Side-chain changes in a nanobody against a Priestia aryabhattai gamma-glutamylcyclotransferase family protein

The surface this nanobody covered was a mixed patch of strands, helices and loops on a gamma-glutamylcyclotransferase family protein from Priestia aryabhattai. It offered charged side chains, hydrophobic ones and exposed backbone. All the structures and outcomes here were computed, and none was measured.

The target sequence, possibly one domain of the protein: MKNSIPTIKMLGKTMYLYWCYGSNLNQEQMSKRCPDAIPLERAELPSHKLLFRGNSRGFGVATVERDNGSSIPGALWAISERDMKTLDRYEGYPRLYTRGTIRVVNEDGQILDAMTYWMHQSYPKAMPSNDYITTIYNGYMDFGLDARRLHSFYQKHIDELLSEELEYGL

The starting nanobody: EVQLVESGGGLVQAGGSLRLSCAASGSISSTFASRWYRQAPGKQRELVASIFIRGTTYYVDSVKGRFTISRDNAENTLYLQMNSLKPEDTAVYYCWDKPLDFGSKSYWGQGTQVTVSS

Computed backbone of the complex, before any changes:
């Protein structure tokens, strides 16, 4: 009730400040989905890790969860109210993804409040498709993020899934 | 040390065109993003256009279809082609460049005046 979505003023308009870490880094895709969206800058989410949980079809989609040893690269967008409605639909909000305010650190070391999406932890871990991970990779290239960090999260996710299979039987 | 220098500003009648240039006076290896900003008297500096490392461009609504941002990576020069100029476009225009390396300092130009008379 008290949690307003963070905003930014752009040319006399009030827009929402949105932080993304997954496929919405892809600037070509985002321009089609969110016609008012403006990419702003790069920013990191500290004390979180990136992993993948199964959507309603069982395909892994990106999410973030607390993890003191990790930081997640990402980017900030200014988005309109109609863009927010469109994103909510694409994200399956509120069932698949929830949203809320998080604190990110930009390249100047400033702490900013931004909205982001994350999955409910009741969804089981799953593998993303090759096309989905490639979409995220291209988004990393669009923002000049270090793709080795994406690879590290992806490999760690694979290792965790394989460990769980061995513990619970094949 | 890198310095950015804008040129191509001036006085133009409404409906006219100008091409702004922004050249780097030092060595910049790779660019994450380049942008044009503008600041009218008594107003805050505002984004006009962005171009990213892979060539994707973004424009604010007020200049869409009239302005074109481009970059010559071989000459390390940023451009803004401004067509169908309006008195509302009157401002000091600044170029801005952010290097690819995360956490690197951004660079600002000193600005060039554009004045559009009615």
């Amino acid at each position: 009730m008290k949690n307003s979505i963070p905003t930014i003023k752009m040319l006399g308009k009030t827009m929402y400040l949105y932080w993304c870490y997954g496929s919405n880094l892809n600037q070509e895709q985002m321009s089609k989905r969110c016609p008012d969206a403006i990419p702003l800058e790069r920013a990191e989410l500290p004390s979180h890790k990136l992993l993948f949980r199964g959507n309603s079809r069982g395909f892994g989609v990106a999410t973030v969860e607390r993890d003191n040893g990790s930081s997640i690269p990402g980017a900030l967008w200014a988005i309109s109210e109609r863009d927010m409605k469109t994103l909510d639909r694409y994200e399956g909000y509120p069932r698949l993804y929830t949203r809320g305010t998080i604190r990110v650190v930009n390249e100047d070391g400033q702490i900013l409040d931004a909205m982001t999406y994350w999955m409910h932890q009741s969804y089981p871990k799953a593998m993303p498709s090759n096309d989905y991970i490639t979409t995220i990779y291209n988004g990393y290239m669009d923002f000049g993020l270090d793709a080795r960090r994406l690879h590290s999260f992806y490999q760690k996710h694979i290792d965790e899934l394989l460990s769980e299979e061995l513990e619970y039987g094949l | 040390e890198v310095q950015l220098v804008e040129s191509g500003g001036g006085l133009v009648q409404a409906g006219g065109s100008l091409r702004l240039s922004c050249a780097a006076s030092g060595s910049i290896s790779s660019t994450f993003a380049s942008r044009w900003y503008r600041q009218a008297p008594g107003k805050q500096r505002e984004l006009v256009a962005s171009i990213f490392i892979r060539g994707t461009t973004y424009y604010v609504d007020s200049v869409k279809g009239r302005f074109t941002i481009s970059r010559d990576n071989a000459e390390n020069t940023l451009y803004l082609q401004m067509n169908s100029l309006k008195p509302e476009d009157t401002a000091v225009y600044y170029c801005w460049d952010k290097p690819l390396d995360f956490g690197s300092k951004s660079y600002w130009g000193q600005g060039t005046q554009v004045t559009v008379s009615s």

Numbering runs sequentially along each chain, with no antibody scheme. At the start, the binder's CDR3 lay against target Arg42, Glu44 and Glu107, CDR1 reached Leu40, Arg42 and Phe143, and CDR2 covered Pro39 and the helix carrying Asp142. The framework touched target Leu11 and Lys13. All mutations were in the binder, and each trial was compared with the parent sequence, meaning the best design up to that point.

The first trial made the mutation G103L in CDR3, and the predicted outcome for binding was a decline. Gly103 had hydrogen-bonded through its backbone to target Glu107, whereas the leucine variant could not be placed on the target with confidence. Glycine allows close approaches and backbone angles that other residues find difficult, so a side chain may have crowded the contact or reshaped the loop.

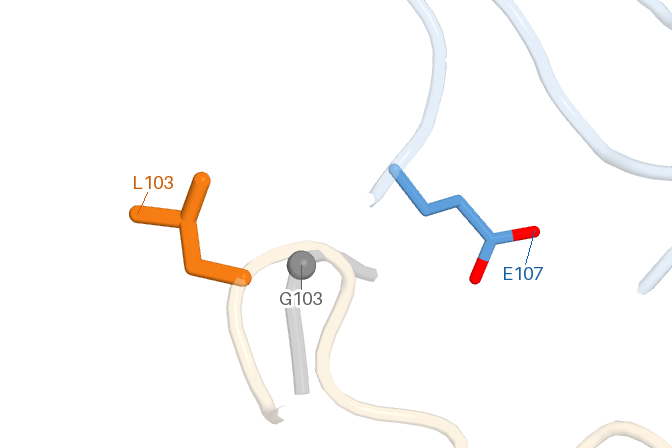
G103L beside target Glu107, with the old side chain in gray, the new one in orange and target residues in blue. Only one of the repeated predictions is pictured each time, with dashes for its possible hydrogen bonds; some don't hold up in repeat predictions, and the text doesn't count them.

The D101E variant, also in CDR3, was compared with the parent sequence, and its predicted binding was judged better. Both aspartate and glutamate only grazed target Arg42 and Glu107. The mutation kept the negative charge and added a little reach, but the contacts did not explain the gain. Glu101 was carried forward.

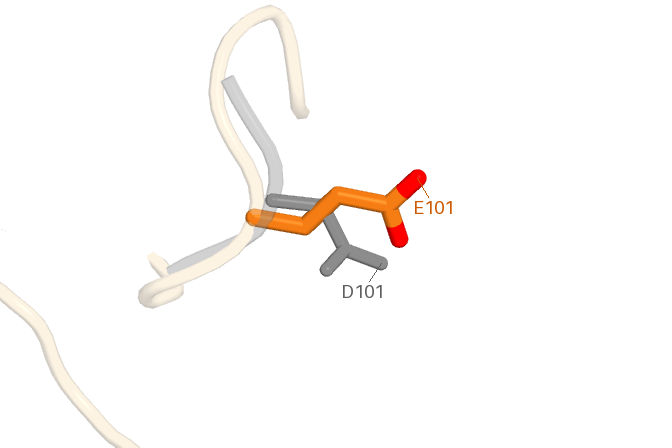
D101E, with no target residue close enough to be drawn.

R54L, in CDR2, looked like a far worse binder than the parent sequence in the prediction. Arg54 had formed a salt bridge with target Asp142, hydrogen-bonded to the backbone of Asn138 and packed against Met141. Leucine can offer hydrophobic packing but neither polar interaction, which probably explains why no reliable binding arrangement emerged for it.

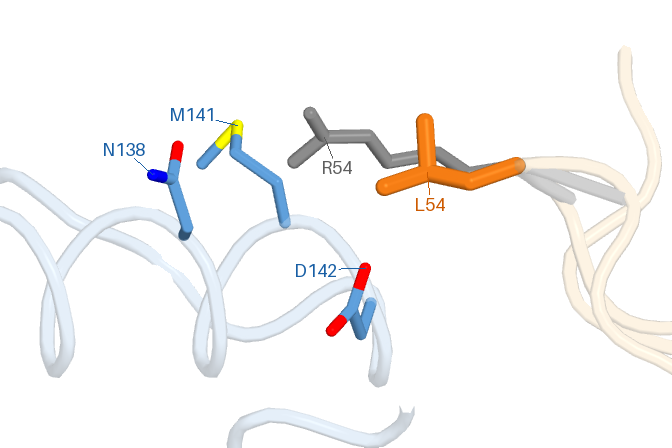
R54L laid onto the earlier design's pose, with target Asn138, Met141 and Asp142.

With L100A in CDR3, the binder was expected to hold the target less avidly than the parent sequence. The backbone hydrogen bond to target Arg42 survived, but alanine lost the packing that leucine had made against Gly144. A target glycine leaves room for a larger side chain to lie close, and a methyl group was probably too short to use it. A new contact between binder Phe32 and target Glu41 did not make up the difference.

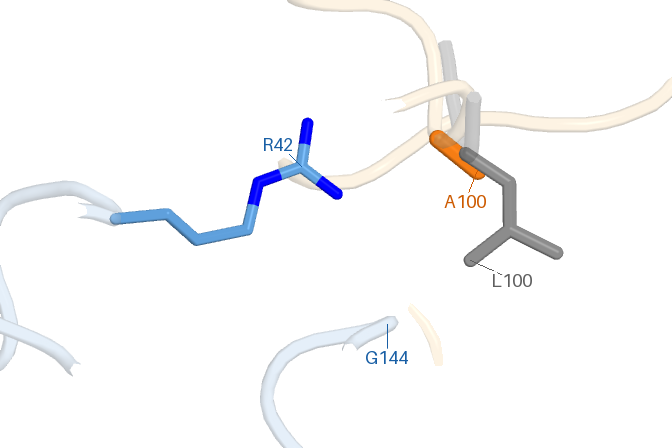
L100A with target Arg42 and Gly144.

F32M, in CDR1, was modelled as probably looser than the parent sequence. Phe32 had rested against target Arg42 and Phe143, while the methionine variant had no dependable placement. Methionine is hydrophobic too, but its flexible, unbranched chain may have been a less well-defined partner for those residues.

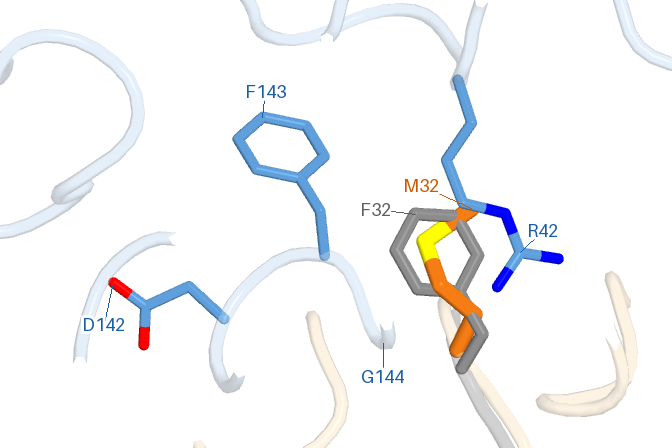
F32M with target Arg42, Asp142, Phe143 and Gly144.

The next trial made the mutation F52Q in CDR2, and the predicted outcome was essentially no change. Glutamine still packed on target Pro39, as phenylalanine had, and also touched Gln27. Elsewhere, binder Arg35 gained a hydrogen bond to the Pro39 backbone and Leu47 met target Met10, while binder Tyr58 lost its contact with Ile38. The position did not appear to need a ring, but without a gain Phe52 stayed.

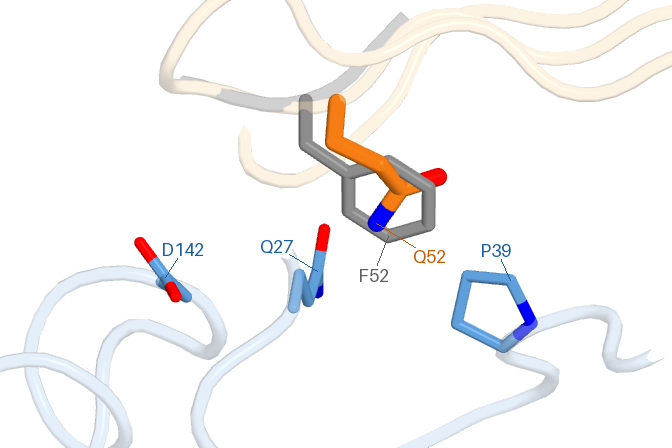
F52Q with target Gln27, Pro39 and Asp142.

When the CDR2 variant Y58F was set against the parent sequence, its computed binding was judged better. Tyr58 had been packing on target Ile38, whereas phenylalanine lay against Pro39 and Trp77. The tyrosine hydroxyl had no hydrogen bond to the target, and removing it plausibly let the ring settle against these largely nonpolar neighbors. Phe58 was kept.

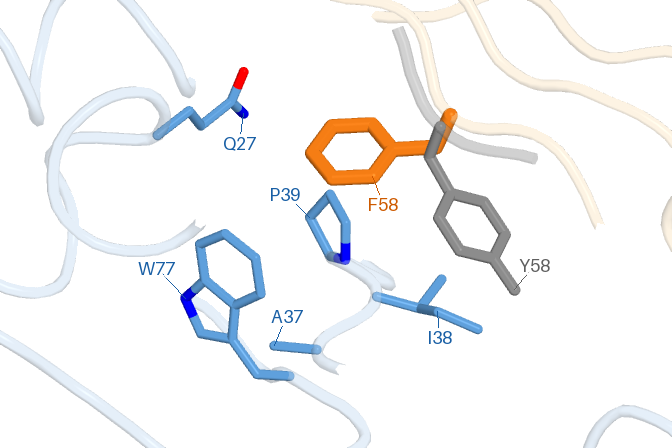
Y58F with target Gln27, Ala37, Ile38, Pro39 and Trp77.

E101W looked like a worse binder than the parent sequence in the model. Like glutamate, tryptophan hardly touched target Arg42 and Glu107, so the large ring bought no real packing. Lost charge or an effect on the loop might have mattered, but again the contacts gave no answer.

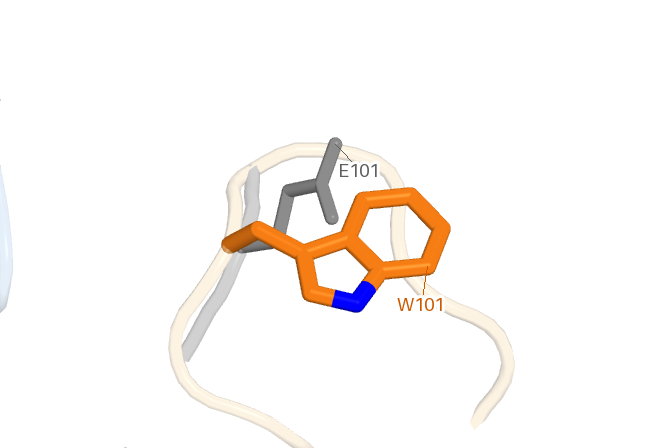
E101W, with no target residue near enough to be shown.

The binder with F32Y was predicted to bind more avidly than the parent sequence. Tyrosine kept the packing on target Arg42 and Phe143 and added a hydrogen bond to the Arg42 backbone. Unlike the hydroxyl at binder position 58, this one apparently had a partner within reach, which may account for the gain. Tyr32 joined the parent sequence.

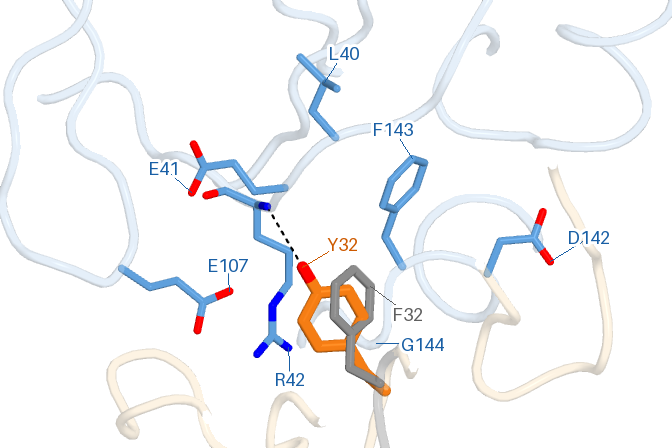
F32Y among target Leu40, Glu41, Arg42, Glu107, Asp142, Phe143 and Gly144.

R54H came out of the prediction as probably far looser than the parent sequence. Arginine's links to target Asn138, Met141 and Asp142 gave way to a complex too uncertain to interpret. Histidine can donate hydrogen bonds, but it is shorter and mostly uncharged at neutral pH. Polarity alone did not seem to replace a long, positive side chain.

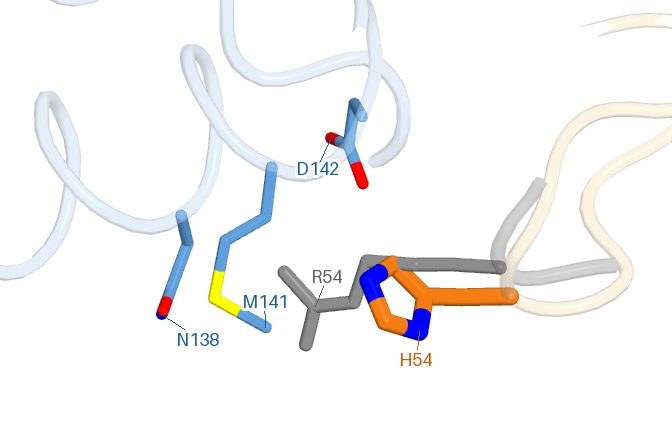
R54H with target Asn138, Met141 and Asp142.

Another trial introduced F102W in CDR3, and the predicted outcome for binding was an improvement. Phenylalanine had packed on target Arg42, Glu44 and Glu107, and tryptophan kept those contacts while extending to Ala43. A broad ring can lie across the carbon portions of long charged side chains, which may have suited this spot. The gain came even though framework Asp61 now sat near the like-charged target Asp36. Trp102 was carried forward.

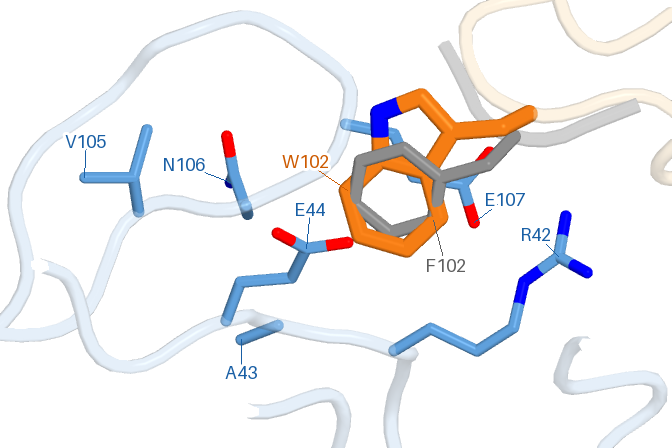
F102W with target Arg42, Ala43, Glu44, Val105, Asn106 and Glu107.

A variant combining T31I and Y32L in CDR1 was compared with the parent sequence, and its predicted binding was judged better. Neither threonine nor isoleucine at position 31 made a lasting contact with the target. Leu32 still packed on target Arg42 and Phe143 but gave up tyrosine's hydrogen bond, and binder Lys98 came close to the similarly positive Arg42. These contacts did not explain the gain, and neither mutation could be credited alone. Still, with Ile31 present, position 32 evidently needed neither a ring nor a hydroxyl. Both mutations were kept.

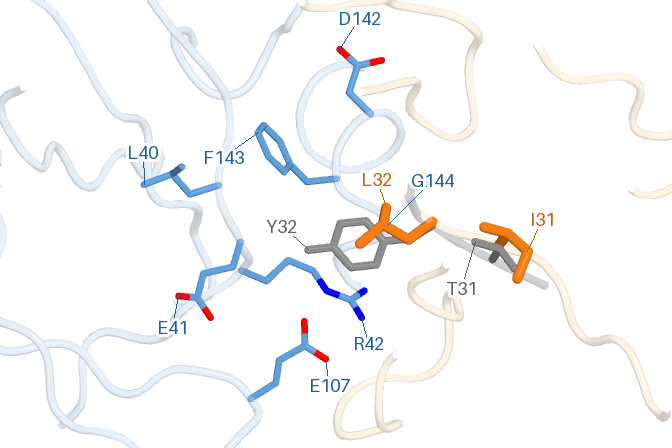
Y32L and T31I, with target Leu40, Glu41, Arg42, Glu107, Asp142, Phe143 and Gly144.

In the prediction, R54Y looked like a worse binder than the parent sequence. Tyrosine retained the packing on target Met141 but lost the hydrogen bond to the Asn138 backbone, along with both the packing and the salt bridge at Asp142. As with leucine and histidine, the likely problem was the missing positive charge at the end of a long chain.

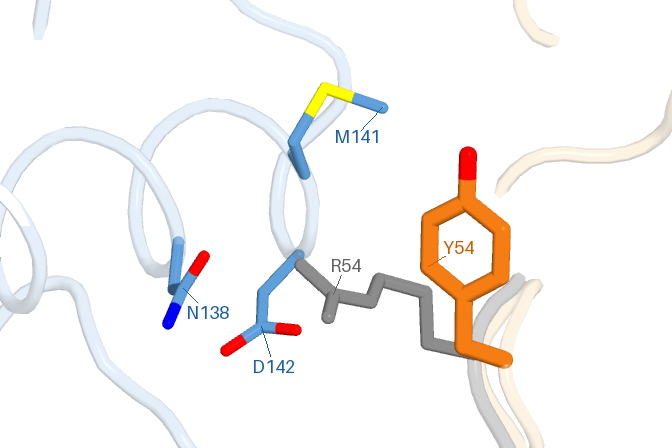
R54Y with target Asn138, Met141 and Asp142.

The binder with W102Y was expected to bind about as avidly as the parent sequence. Tyrosine stayed against target Arg42 and Glu107 but no longer packed on Ala43 or Glu44. That cast doubt on the extra coverage as the whole reason for tryptophan's advantage over phenylalanine. Tryptophan and tyrosine both carry a polar group on the ring, which might suit these charged surroundings, though neither showed a hydrogen bond to the target. Trp102 stayed.

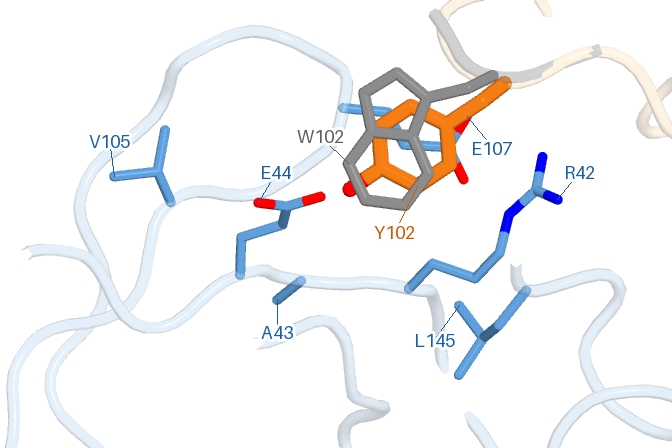
W102Y with target Arg42, Ala43, Glu44, Val105, Glu107 and Leu145.

T56S, in CDR2, was modelled as probably indistinguishable from the parent sequence. Threonine had packed on target Gln27, and serine both touched it and hydrogen-bonded to it. Meanwhile, binder Arg54 lost its hydrogen bond to the Asn138 backbone. The changes may have offset each other, or both may have been minor. Thr56 was retained.

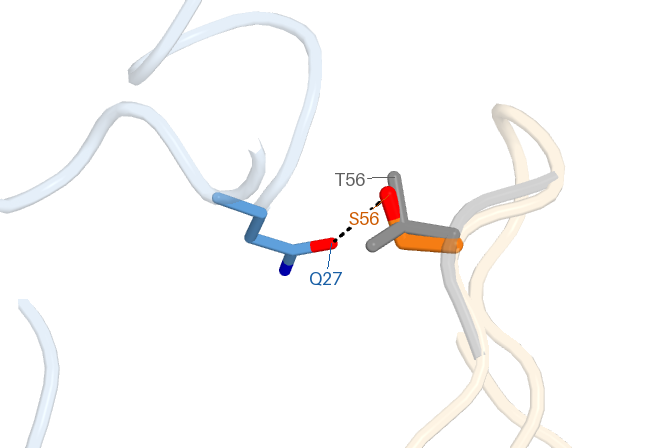
T56S beside target Gln27.

The mutation R35S was then made in CDR1, with no appreciable change in predicted binding. Arg35 had hydrogen-bonded to the backbone of target Pro39 and Leu40, while serine made no consistent contact. Those bonds apparently added little overall, perhaps because immobilizing an arginine and stripping away its water costs about as much as they return. Arg35 remained in the parent sequence.

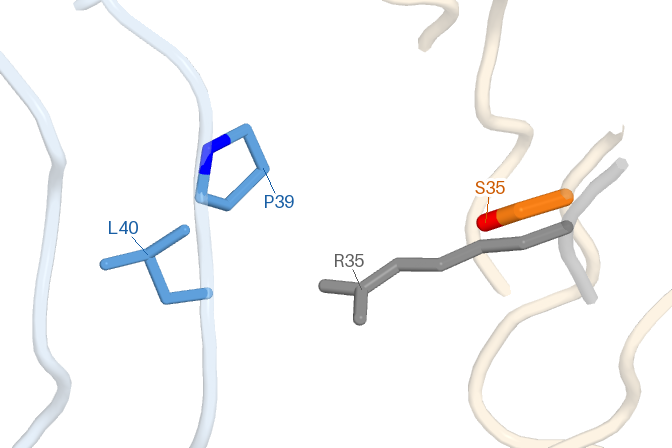
R35S with target Pro39 and Leu40.

The variant carrying R54W and W102R was compared with the parent sequence, and its computed binding was judged far worse. Arg54 had engaged target Asn138, Met141 and Asp142, and Trp102 had covered Arg42, Ala43, Glu44 and Glu107. With both replaced, the binder found no trustworthy position on the target. The result fitted the other substitutions of Arg54, but the loss could not be divided between the mutations, and arginine at 102 was never tried alone.

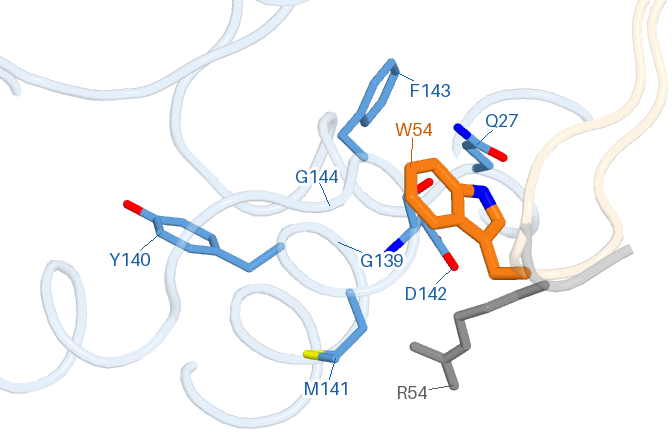
R54W laid onto the earlier design's pose, with target Gln27, Gly139, Tyr140, Met141, Asp142, Phe143 and Gly144.

P99G, in CDR3, looked like neither a better nor a worse binder than the parent sequence in the model. Pro99 had made a backbone hydrogen bond to target Arg42 in the starting design, but by now it only brushed that residue, as did glycine. Proline's rigidity did not seem to be needed here, but glycine brought no advantage, so Pro99 stayed.

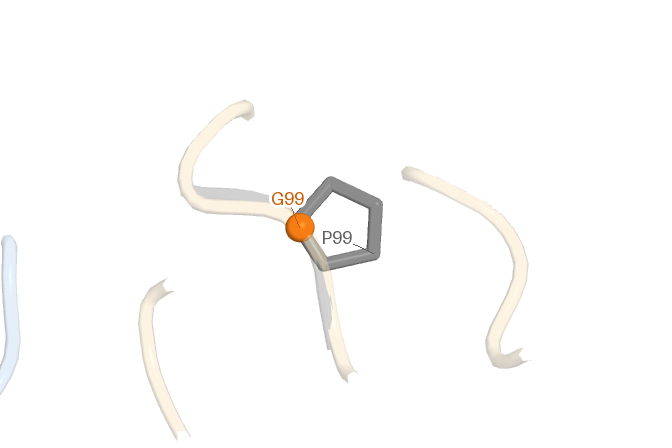
P99G, with no target residue close enough to appear.

The best design overall carried T31I, F32L (by way of tyrosine), Y58F, D101E and F102W. It was predicted to bind far better than the starting nanobody, and its interface was modelled with confidence.

The final sequence: EVQLVESGGGLVQAGGSLRLSCAASGSISSILASRWYRQAPGKQRELVASIFIRGTTFYVDSVKGRFTISRDNAENTLYLQMNSLKPEDTAVYYCWDKPLEWGSKSYWGQGTQVTVSS

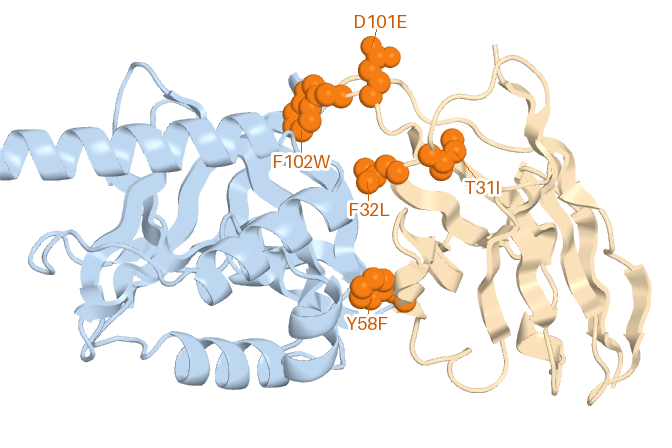
The whole final complex, with the target in pale blue, the binder in pale orange and the side chains that differ from the start as orange spheres.

For this target, the predictions most clearly favored arginine at binder position 54, reaching target Asp142, Met141 and the Asn138 backbone. Around target Arg42 and Glu107, they favored tryptophan or tyrosine at 102, leucine over alanine at 100, and glycine over leucine at 103. Glutamate was preferred at 101, although it made little contact. Against target Arg42 and Phe143, position 32 did well with tyrosine and better still with leucine accompanied by Ile31. Against target Pro39 and Trp77, the plain ring of phenylalanine was favored at 58.

Binder positions 35, 52, 56 and 99 each tolerated the substitution tried, and the framework contacts were never tested directly. The predictions argued above all against replacing Arg54, and also against methionine at 32, alanine at 100, tryptophan at 101 and leucine at 103. Nor did they reward every hydrogen bond, since some could be gained or lost with little effect on predicted binding.